Scientist: The target is a bacterial protein containing a transcriptional coactivator p15 (PC4) C-terminal domain.

Target sequence: MPFEPEKDKLLKEWKCEETGLIVSINQYANGQPKVQIGPRILKKQDGTDRAPAKAGRLSMEDMSWLYDIIDEIRDELAARVRPE

Starting binder: MSEEEEEEEEVKELLKEQFKEHRDFFKEKFKDLSPKNKILFFALIFQSLARSLNDDDDEEGNFSISYEEILQNKEAFEEFIEEFQKVFEEEEES

Predicted starting complex, target first:
Amino acid sequence: MPFEPEKDKLLKEWKCEETGLIVSINQYANGQPKVQIGPRILKKQDGTDRAPAKAGRLSMEDMSWLYDIIDEIRDELAARVRPE
Amino acid sequence: MSEEEEEEEEVKELLKEQFKEHRDFFKEKFKDLSPKNKILFFALIFQSLARSLNDDDDEEGNFSISYEEILQNKEAFEEFIEEFQKVFEEEEES
Repeated sequence: MPFEPEKDKLLKEWKCEETGLIVSINQYANGQPKVQIGPRILKKQDGTDRAPAKAGRLSMEDMSWLYDIIDEIRDELAARVRPE
Repeated sequence: MSEEEEEEEEVKELLKEQFKEHRDFFKEKFKDLSPKNKILFFALIFQSLARSLNDDDDEEGNFSISYEEILQNKEAFEEFIEEFQKVFEEEEES
């Protein structure tokens, strides 16, 4: 079955200002929510977004940030009956 | 040894190098995580590194995993976590 982008729902998103890394919770159709690591969106000097890049390997800054938000990620992944 | 087992060993080795290089960070942070958060945190960083080693240009280029997939491998992640904790601690037997 082909992928239908309009059925992919963004439930929650976190952005690391330092590294540009985005972590998000997405749900395709009525499937299980999934955590997505990436892309990276960095800012240009004028404050506008650069083109999205692949996450690649996580740096220590990425891991420290991930540590900081890990409870929120777990809650969103596990709390299908409590969407808030 | 299968190809998947070889990739897993390569990922483990790279993570061990990260743990050794940043020993104080992992020792401090990892001990503060709850058991469930340890599994989640380790699963995310392990799978992110494993994905980066494929270097394939998949159409998404990003990593995704569900909570069910993490739980299906819970015991394997718990074993990896214990192995990694030994890397940064001169610990007595667990």

Every structure and binding effect here, however plausible, is predicted rather than measured.

The first variant is L49N+S52E+V87A. Binder Leu49 rests on target Arg57, Ser52 rests on target Gly56 and Arg57, and Val87 has no steady contact. Is this likely to make the binder stickier?

Colleague: No, likely less sticky. Asn49 only grazes Arg57, and Glu52 keeps Arg57 but loses Gly56. Looser packing on this target loop may be the cost. The start remains the working design.

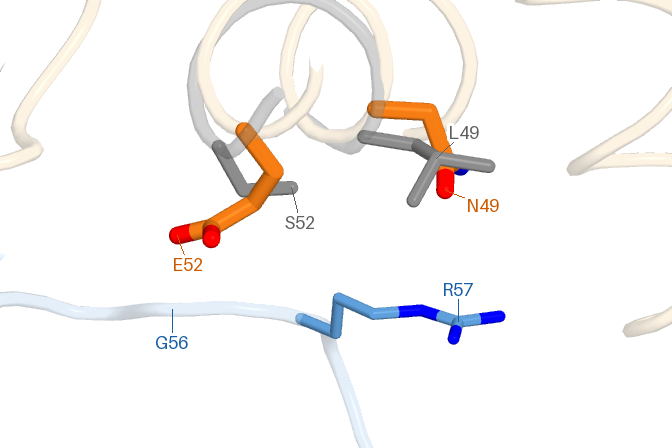
L49N and S52E near target Gly56 and Arg57, with old side chains gray, new ones orange and target residues blue. These views use one predicted model apiece and draw its polar contacts as dashes; the text goes by what most predictions agree on, which may be fewer bonds.

Scientist: In the binder's third helix, Leu40 packs against target Ile70, Ile73 and Arg74, and Phe41 against target Leu66, Tyr67 and Ile70. True or false: with L40R+F41M, predicted binding falls.

Colleague: True, by a lot, and no reliable complex emerges. A charge facing two isoleucines and an arginine is probably unwelcome, though losing the aromatic ring could also matter.

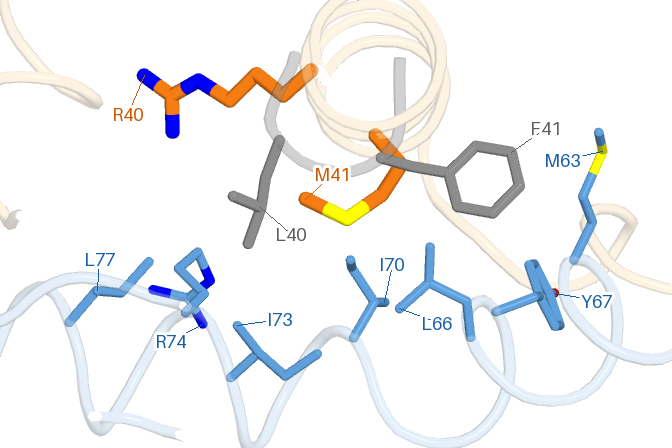
L40R and F41M, overlaid on the earlier pose, near target Leu66, Tyr67, Ile70, Ile73 and Arg74.

Scientist: Binder Leu44 touches target Val35 and Leu66, while Phe63, in a loop, packs on target Ile37 and pairs backbones with it. Does L44D+F63Q raise, lower or preserve predicted binding?

Colleague: It lowers it sharply, leaving the binder's placement uncertain. Both changes put polar groups against greasy surface, and burying aspartate is usually especially costly.

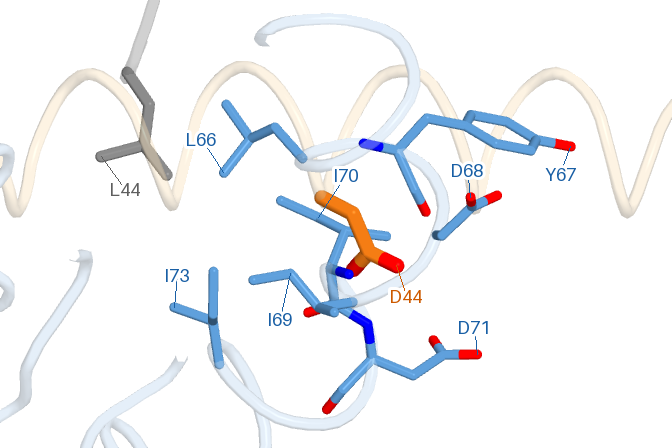
L44D, overlaid on the earlier pose, near target Leu66 and Ile70.

Scientist: In that binder loop, Asp58 has no steady contact, Gly61 brushes target Lys54, and Ser64 touches target Lys34. Does D58V+G61K+S64N compromise predicted binding?

Colleague: No, it's an improvement, and becomes the working design. Val58 packs on Lys54. Lys61 forms a salt bridge with target Asp8 and touches target Phe3. Both Lys61 and Asn64 hydrogen-bond to target Gln36. Longer side chains seem to reach unused partners, although the three changes share the credit.

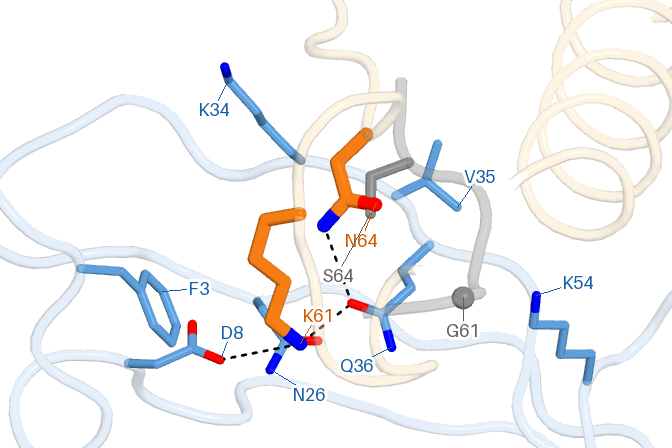
G61K and S64N with target Phe3, Asp8, Lys34, Val35, Gln36 and Lys54.

Scientist: Binder Asn37 touches target Ile70 and hydrogen-bonds to target Asp71 and Arg74. Ile65 pairs backbones with target Val35, and Val87 still has no partner. How does N37D+I65V+V87A affect binding strength?

Colleague: Predicted strength is about the same, so the working design stays. Asp37 trades its hydrogen bonds for a salt bridge to Arg74, perhaps an even exchange. Val65 keeps the backbone bond.

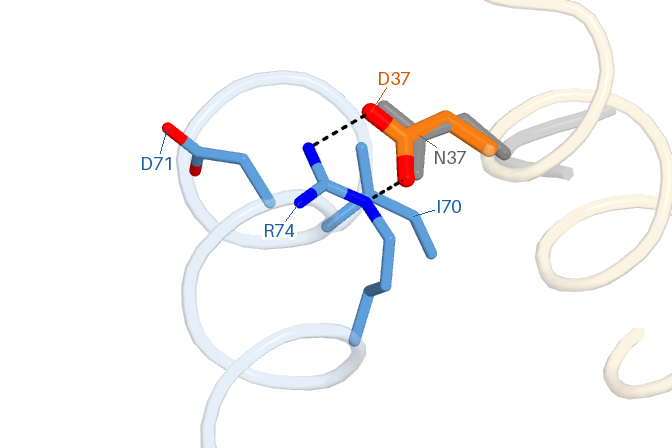
N37D with target Ile70, Asp71 and Arg74.

Scientist: Next is L40N+D56Y+N64S. Binder Leu40 covers target Ile70 and Ile73, Asp56 skims target Lys54, and Asn64 bonds to target Gln36. Is the binder likely to be stickier?

Colleague: No, likely far less sticky, with no dependable docking. The start managed with Ser64, so I suspect polar Asn40 against the isoleucines, without clearing Tyr56.

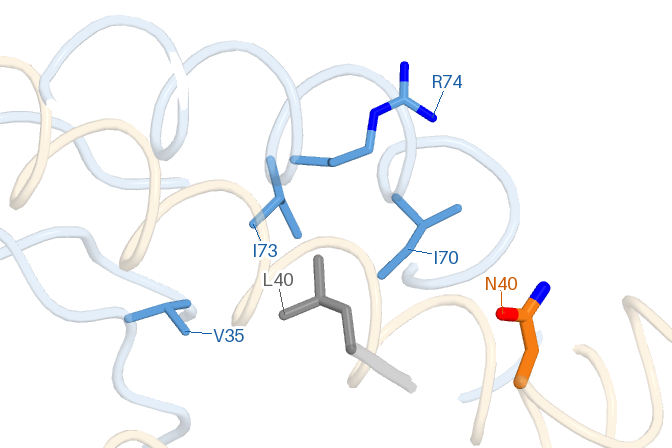
L40N, overlaid on the earlier pose, near target Ile70, Ile73 and Arg74.

Scientist: Binder Glu21 has a salt bridge to target Arg57. His22 bonds to target Leu58's backbone and touches target Met60 and Met63, while Leu40 sits on the isoleucines. True or false: E21Y+H22R+L40E weakens predicted binding.

Colleague: True, greatly, and the model finds no convincing arrangement. Tyrosine cannot keep the salt bridge. Positive, neutral polar and negative replacements for Leu40 have now all accompanied large losses, suggesting that this site needs a nonpolar side chain.

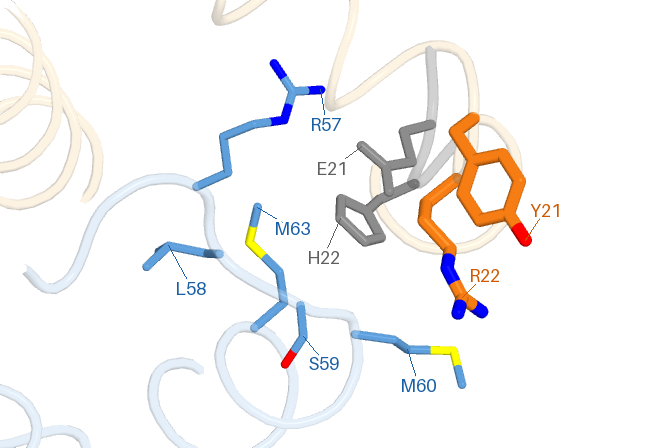
E21Y and H22R, overlaid on the earlier pose, near target Arg57, Leu58, Met60 and Met63.

Scientist: Binder Phe41 spans target Met63, Leu66, Tyr67 and Ile70, and Ile45 touches that same methionine. What does F41H+I45E do to predicted binding?

Colleague: It lowers it steeply, and no trustworthy pose remains. A smaller polar ring and a carboxylate probably make poor partners for this hydrophobic helix face.

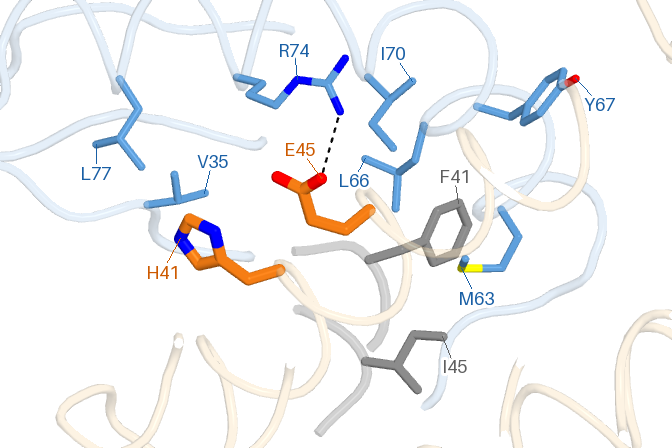
F41H and I45E near target Met63, Leu66, Tyr67 and Ile70.

Scientist: Binder Phe26 touches target Met63, while loop residue Asp55 and fourth-helix Glu68 have no steady contacts. Is F26Y+D55G+E68L expected to compromise binding?

Colleague: No, it improves the prediction, and all three carry forward. Leu68 packs on target Gln32, Val81 and Glu84, Gly55's backbone bonds to target Lys54, and Tyr26 loses contact. Leucine may suit a patch whose glutamate would repel the old side chain, and glycine may let the loop settle closer.

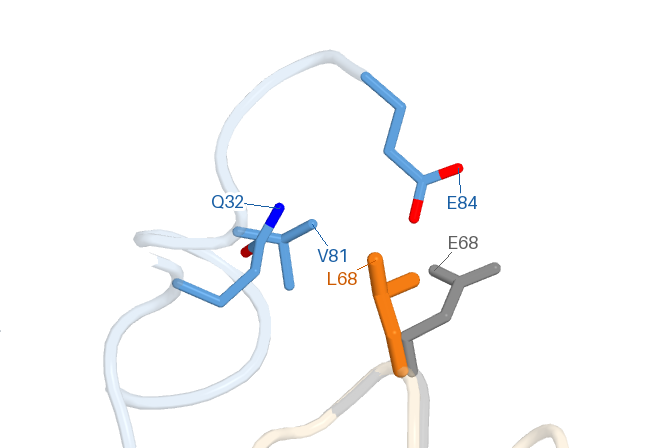
E68L with target Gln32, Val81 and Glu84.

Scientist: Binder Glu17 grazes target Arg57, Phe25 lies on target Met60, Met63 and Tyr67, and Phe41 fills its four-residue patch. What is the impact of E17P+F25Y+F41L?

Colleague: Predicted binding strength drops greatly. Pro17 has no steady contact and may disturb its helix. Tyr25 gains a bond to target Ser64's backbone, but both it and Leu41 lose target Met63 and Tyr67. Being hydrophobic may not be enough at position 41.

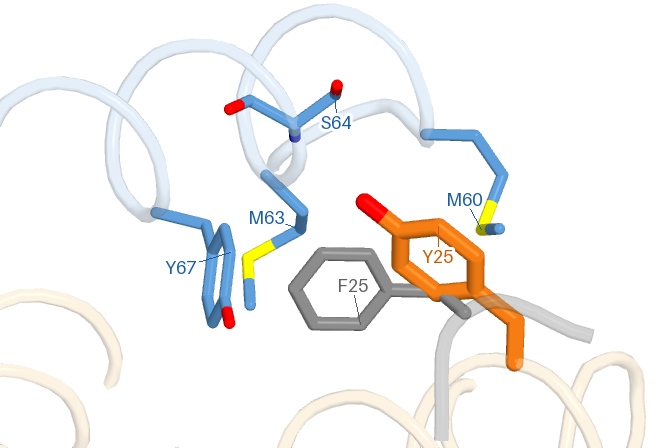
F25Y with target Met60, Met63, Ser64 and Tyr67.

Scientist: Binder Gln18 bonds to target Leu58's backbone, Leu33 touches target Tyr67, and Leu44 touches target Val35 and Ile37. Is Q18I+L33R+L44M likely to make it stickier?

Colleague: No, likely much less sticky, with no clear binding position. Isoleucine cannot make glutamine's side-chain hydrogen bond, arginine brings charge to a packing site, and methionine alters the fit. Any could be responsible.

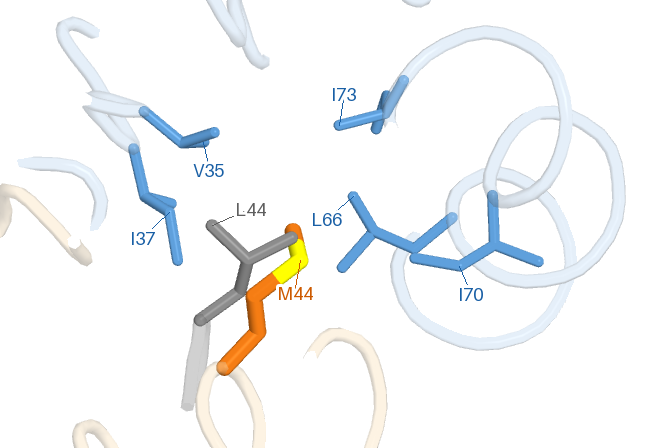
L44M near target Val35, Ile37 and Leu66.

Scientist: Besides that bond, binder Gln18 packs on target Leu58 and Met63. Gln47 bonds to the backbones of target Val35 and Ile37. True or false: with Q18G+Q47S, the binder is predicted to hold less well.

Colleague: True, far less well. Neither replacement keeps a steady contact. Glutamine's length and amide probably let it reach target backbone that glycine and serine cannot.

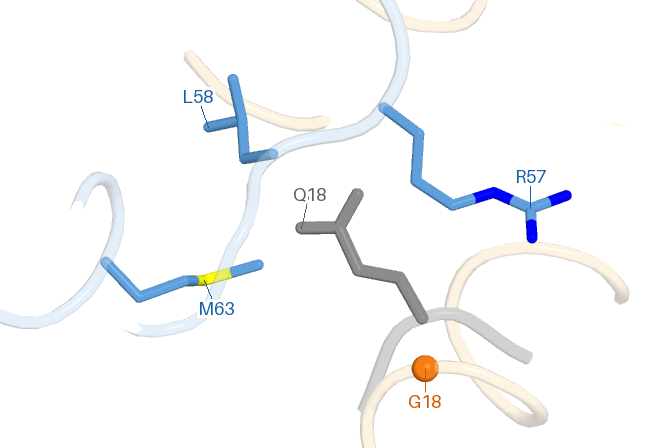
Q18G near target Arg57, Leu58 and Met63.

Scientist: Binder Ile45 now just brushes target Leu58, as Glu69 does target Lys34. Does I45V+E69R raise, lower or preserve predicted binding?

Colleague: It lowers it. Val45 does pack on Leu58, but Arg69 finds no partner, and the binder's loop loses contacts with target Ala53, Lys54 and Gln36. Reversing the charge near a lysine might contribute.

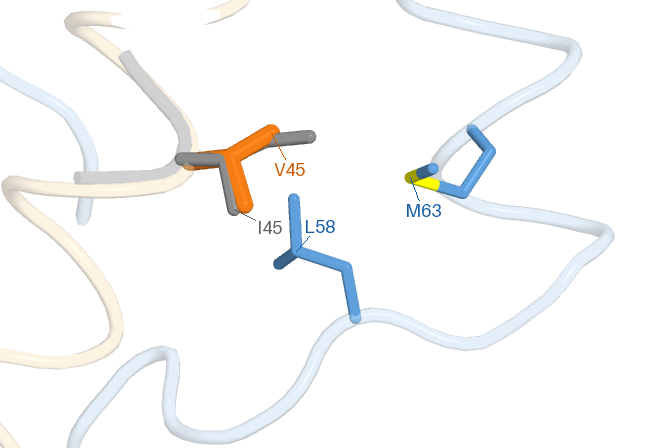
I45V with target Leu58 and Met63.

Scientist: Binder Ser48 bonds to target Gly56's backbone, Gln18 to target Leu58's, and Phe41 covers the hydrophobic helix face. Does Q18V+F41V+S48G compromise predicted binding?

Colleague: Yes, severely, and the complex cannot be placed with confidence. Two hydrogen-bonding side chains disappear, and valine probably leaves a hollow where the ring sat.

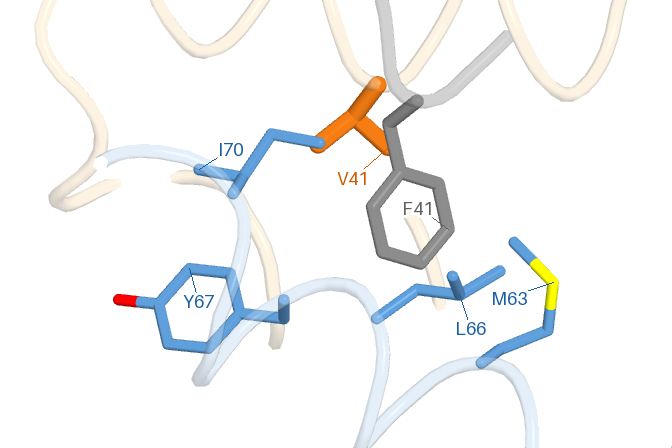
F41V near target Met63, Leu66, Tyr67 and Ile70.

Scientist: Binder Ile45 lightly touches target Leu58, and Arg51 bonds to target Ile37's backbone. How does I45L+R51Q affect binding strength?

Colleague: Predicted strength increases, making this the working design. Leu45 packs on Leu58, while Gln51 bonds to the backbones of both Ile37 and target Ala55. Val45 also reached Leu58, so that contact alone is an incomplete explanation. A neutral amide may fit better near the target's basic loop.

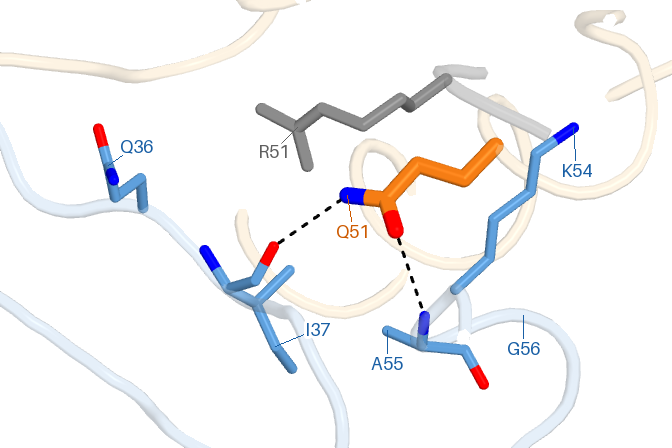
R51Q with target Gln36, Ile37, Lys54, Ala55 and Gly56.

Scientist: Binder Lys20 has no steady contact, and Ile65 pairs backbones with target Val35. Is K20I+I65V likely to make it stickier?

Colleague: No, likely less sticky. Ile20 stays clear of the target and Val65 keeps the pairing. Binder Gln72 loses its bond to target Glu84, but the local contacts don't explain the decline.

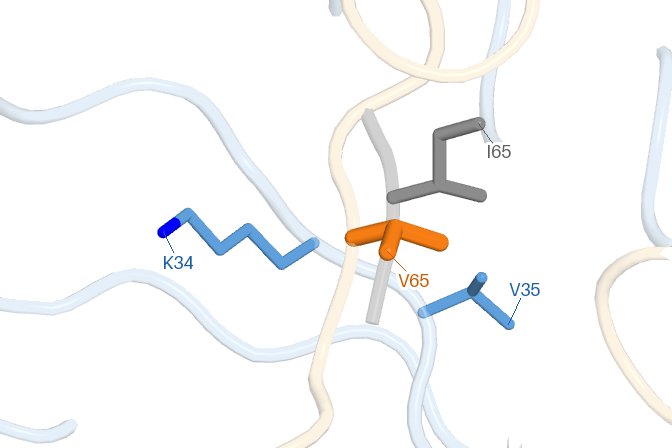
I65V with target Lys34 and Val35.

Scientist: Binder Asp32 grazes target Tyr67, Ile39 has no steady contact, and Ile65 holds target Val35. True or false: D32K+I39A+I65V weakens predicted binding.

Colleague: True. Lys32 and Ala39 find no partners, Val65 only skims Val35, and the binder loses contacts with target Glu84. Smaller side chains might loosen the binder's own packing, though I65V appeared in a neutral variant earlier.

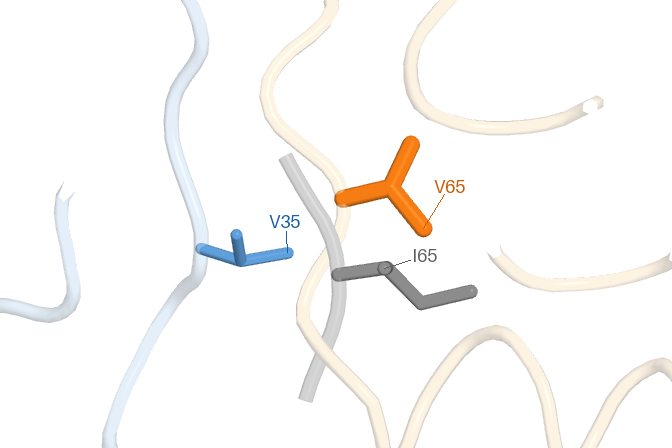
I65V beside target Val35.

Scientist: Binder Leu44 packs on target Val35, Gln36 and Leu66, and Ile65 also meets Val35. Does L44K+I65V raise, lower or preserve predicted binding?

Colleague: It lowers it drastically, leaving no credible pose. Other variants with Val65 still dock, so burying lysine's charge is the likelier cause.

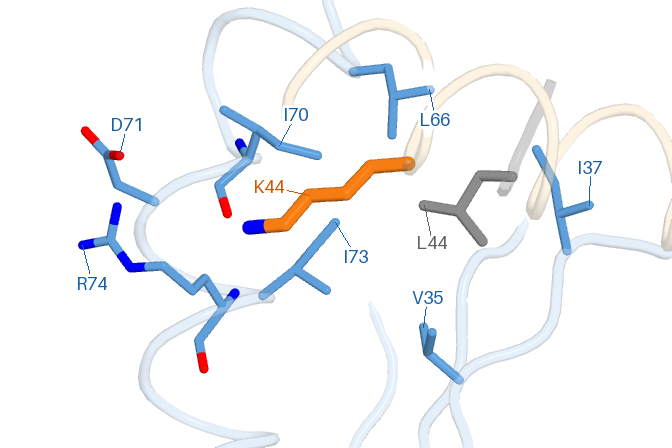
L44K, overlaid on the earlier pose, near target Val35, Ile37 and Leu66.

Scientist: Which design comes out best?

Colleague: The one combining D58V+G61K+S64N, F26Y+D55G+E68L and I45L+R51Q. It is predicted to bind far better than the start, with a confidently modelled interface.

Final sequence: MSEEEEEEEEVKELLKEQFKEHRDFYKEKFKDLSPKNKILFFALLFQSLAQSLNGDDVEEKNFNISYLEILQNKEAFEEFIEEFQKVFEEEEES

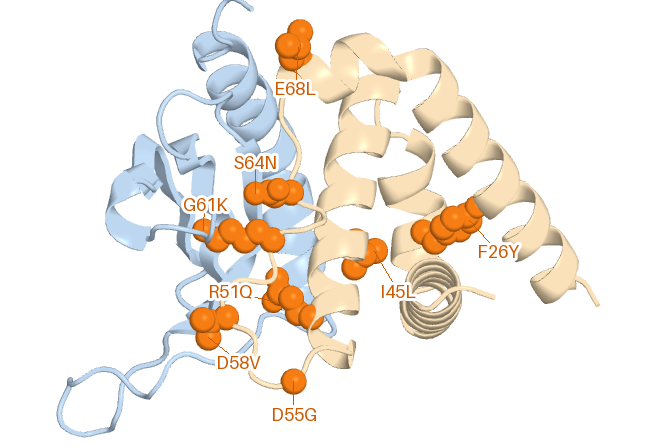
The final complex, with the target pale blue, the binder pale orange and changed side chains as orange spheres.

Scientist: What does this target want from a binder?

Colleague: The predictions favor a hydrophobic center: binder Leu40, Phe41 and Leu44 against target Val35, Met63, Leu66, Tyr67, Ile70 and Ile73, flanked by Phe25, Leu33 and Leu45. Around it, they favor binder glutamines at 18, 47 and 51 that reach target backbone, and backbone pairing between binder Ile65 and target Val35. At the edges, they favor binder Lys61 facing target Asp8, a flexible Gly55, and Leu68 beside target Gln32 and Glu84.

Because changes came in groups, these individual roles are inferred. Still, the predictions argue against charged or polar side chains in the center, a smaller residue in place of Phe41, and trimming away the side chains that bond to the target's backbone.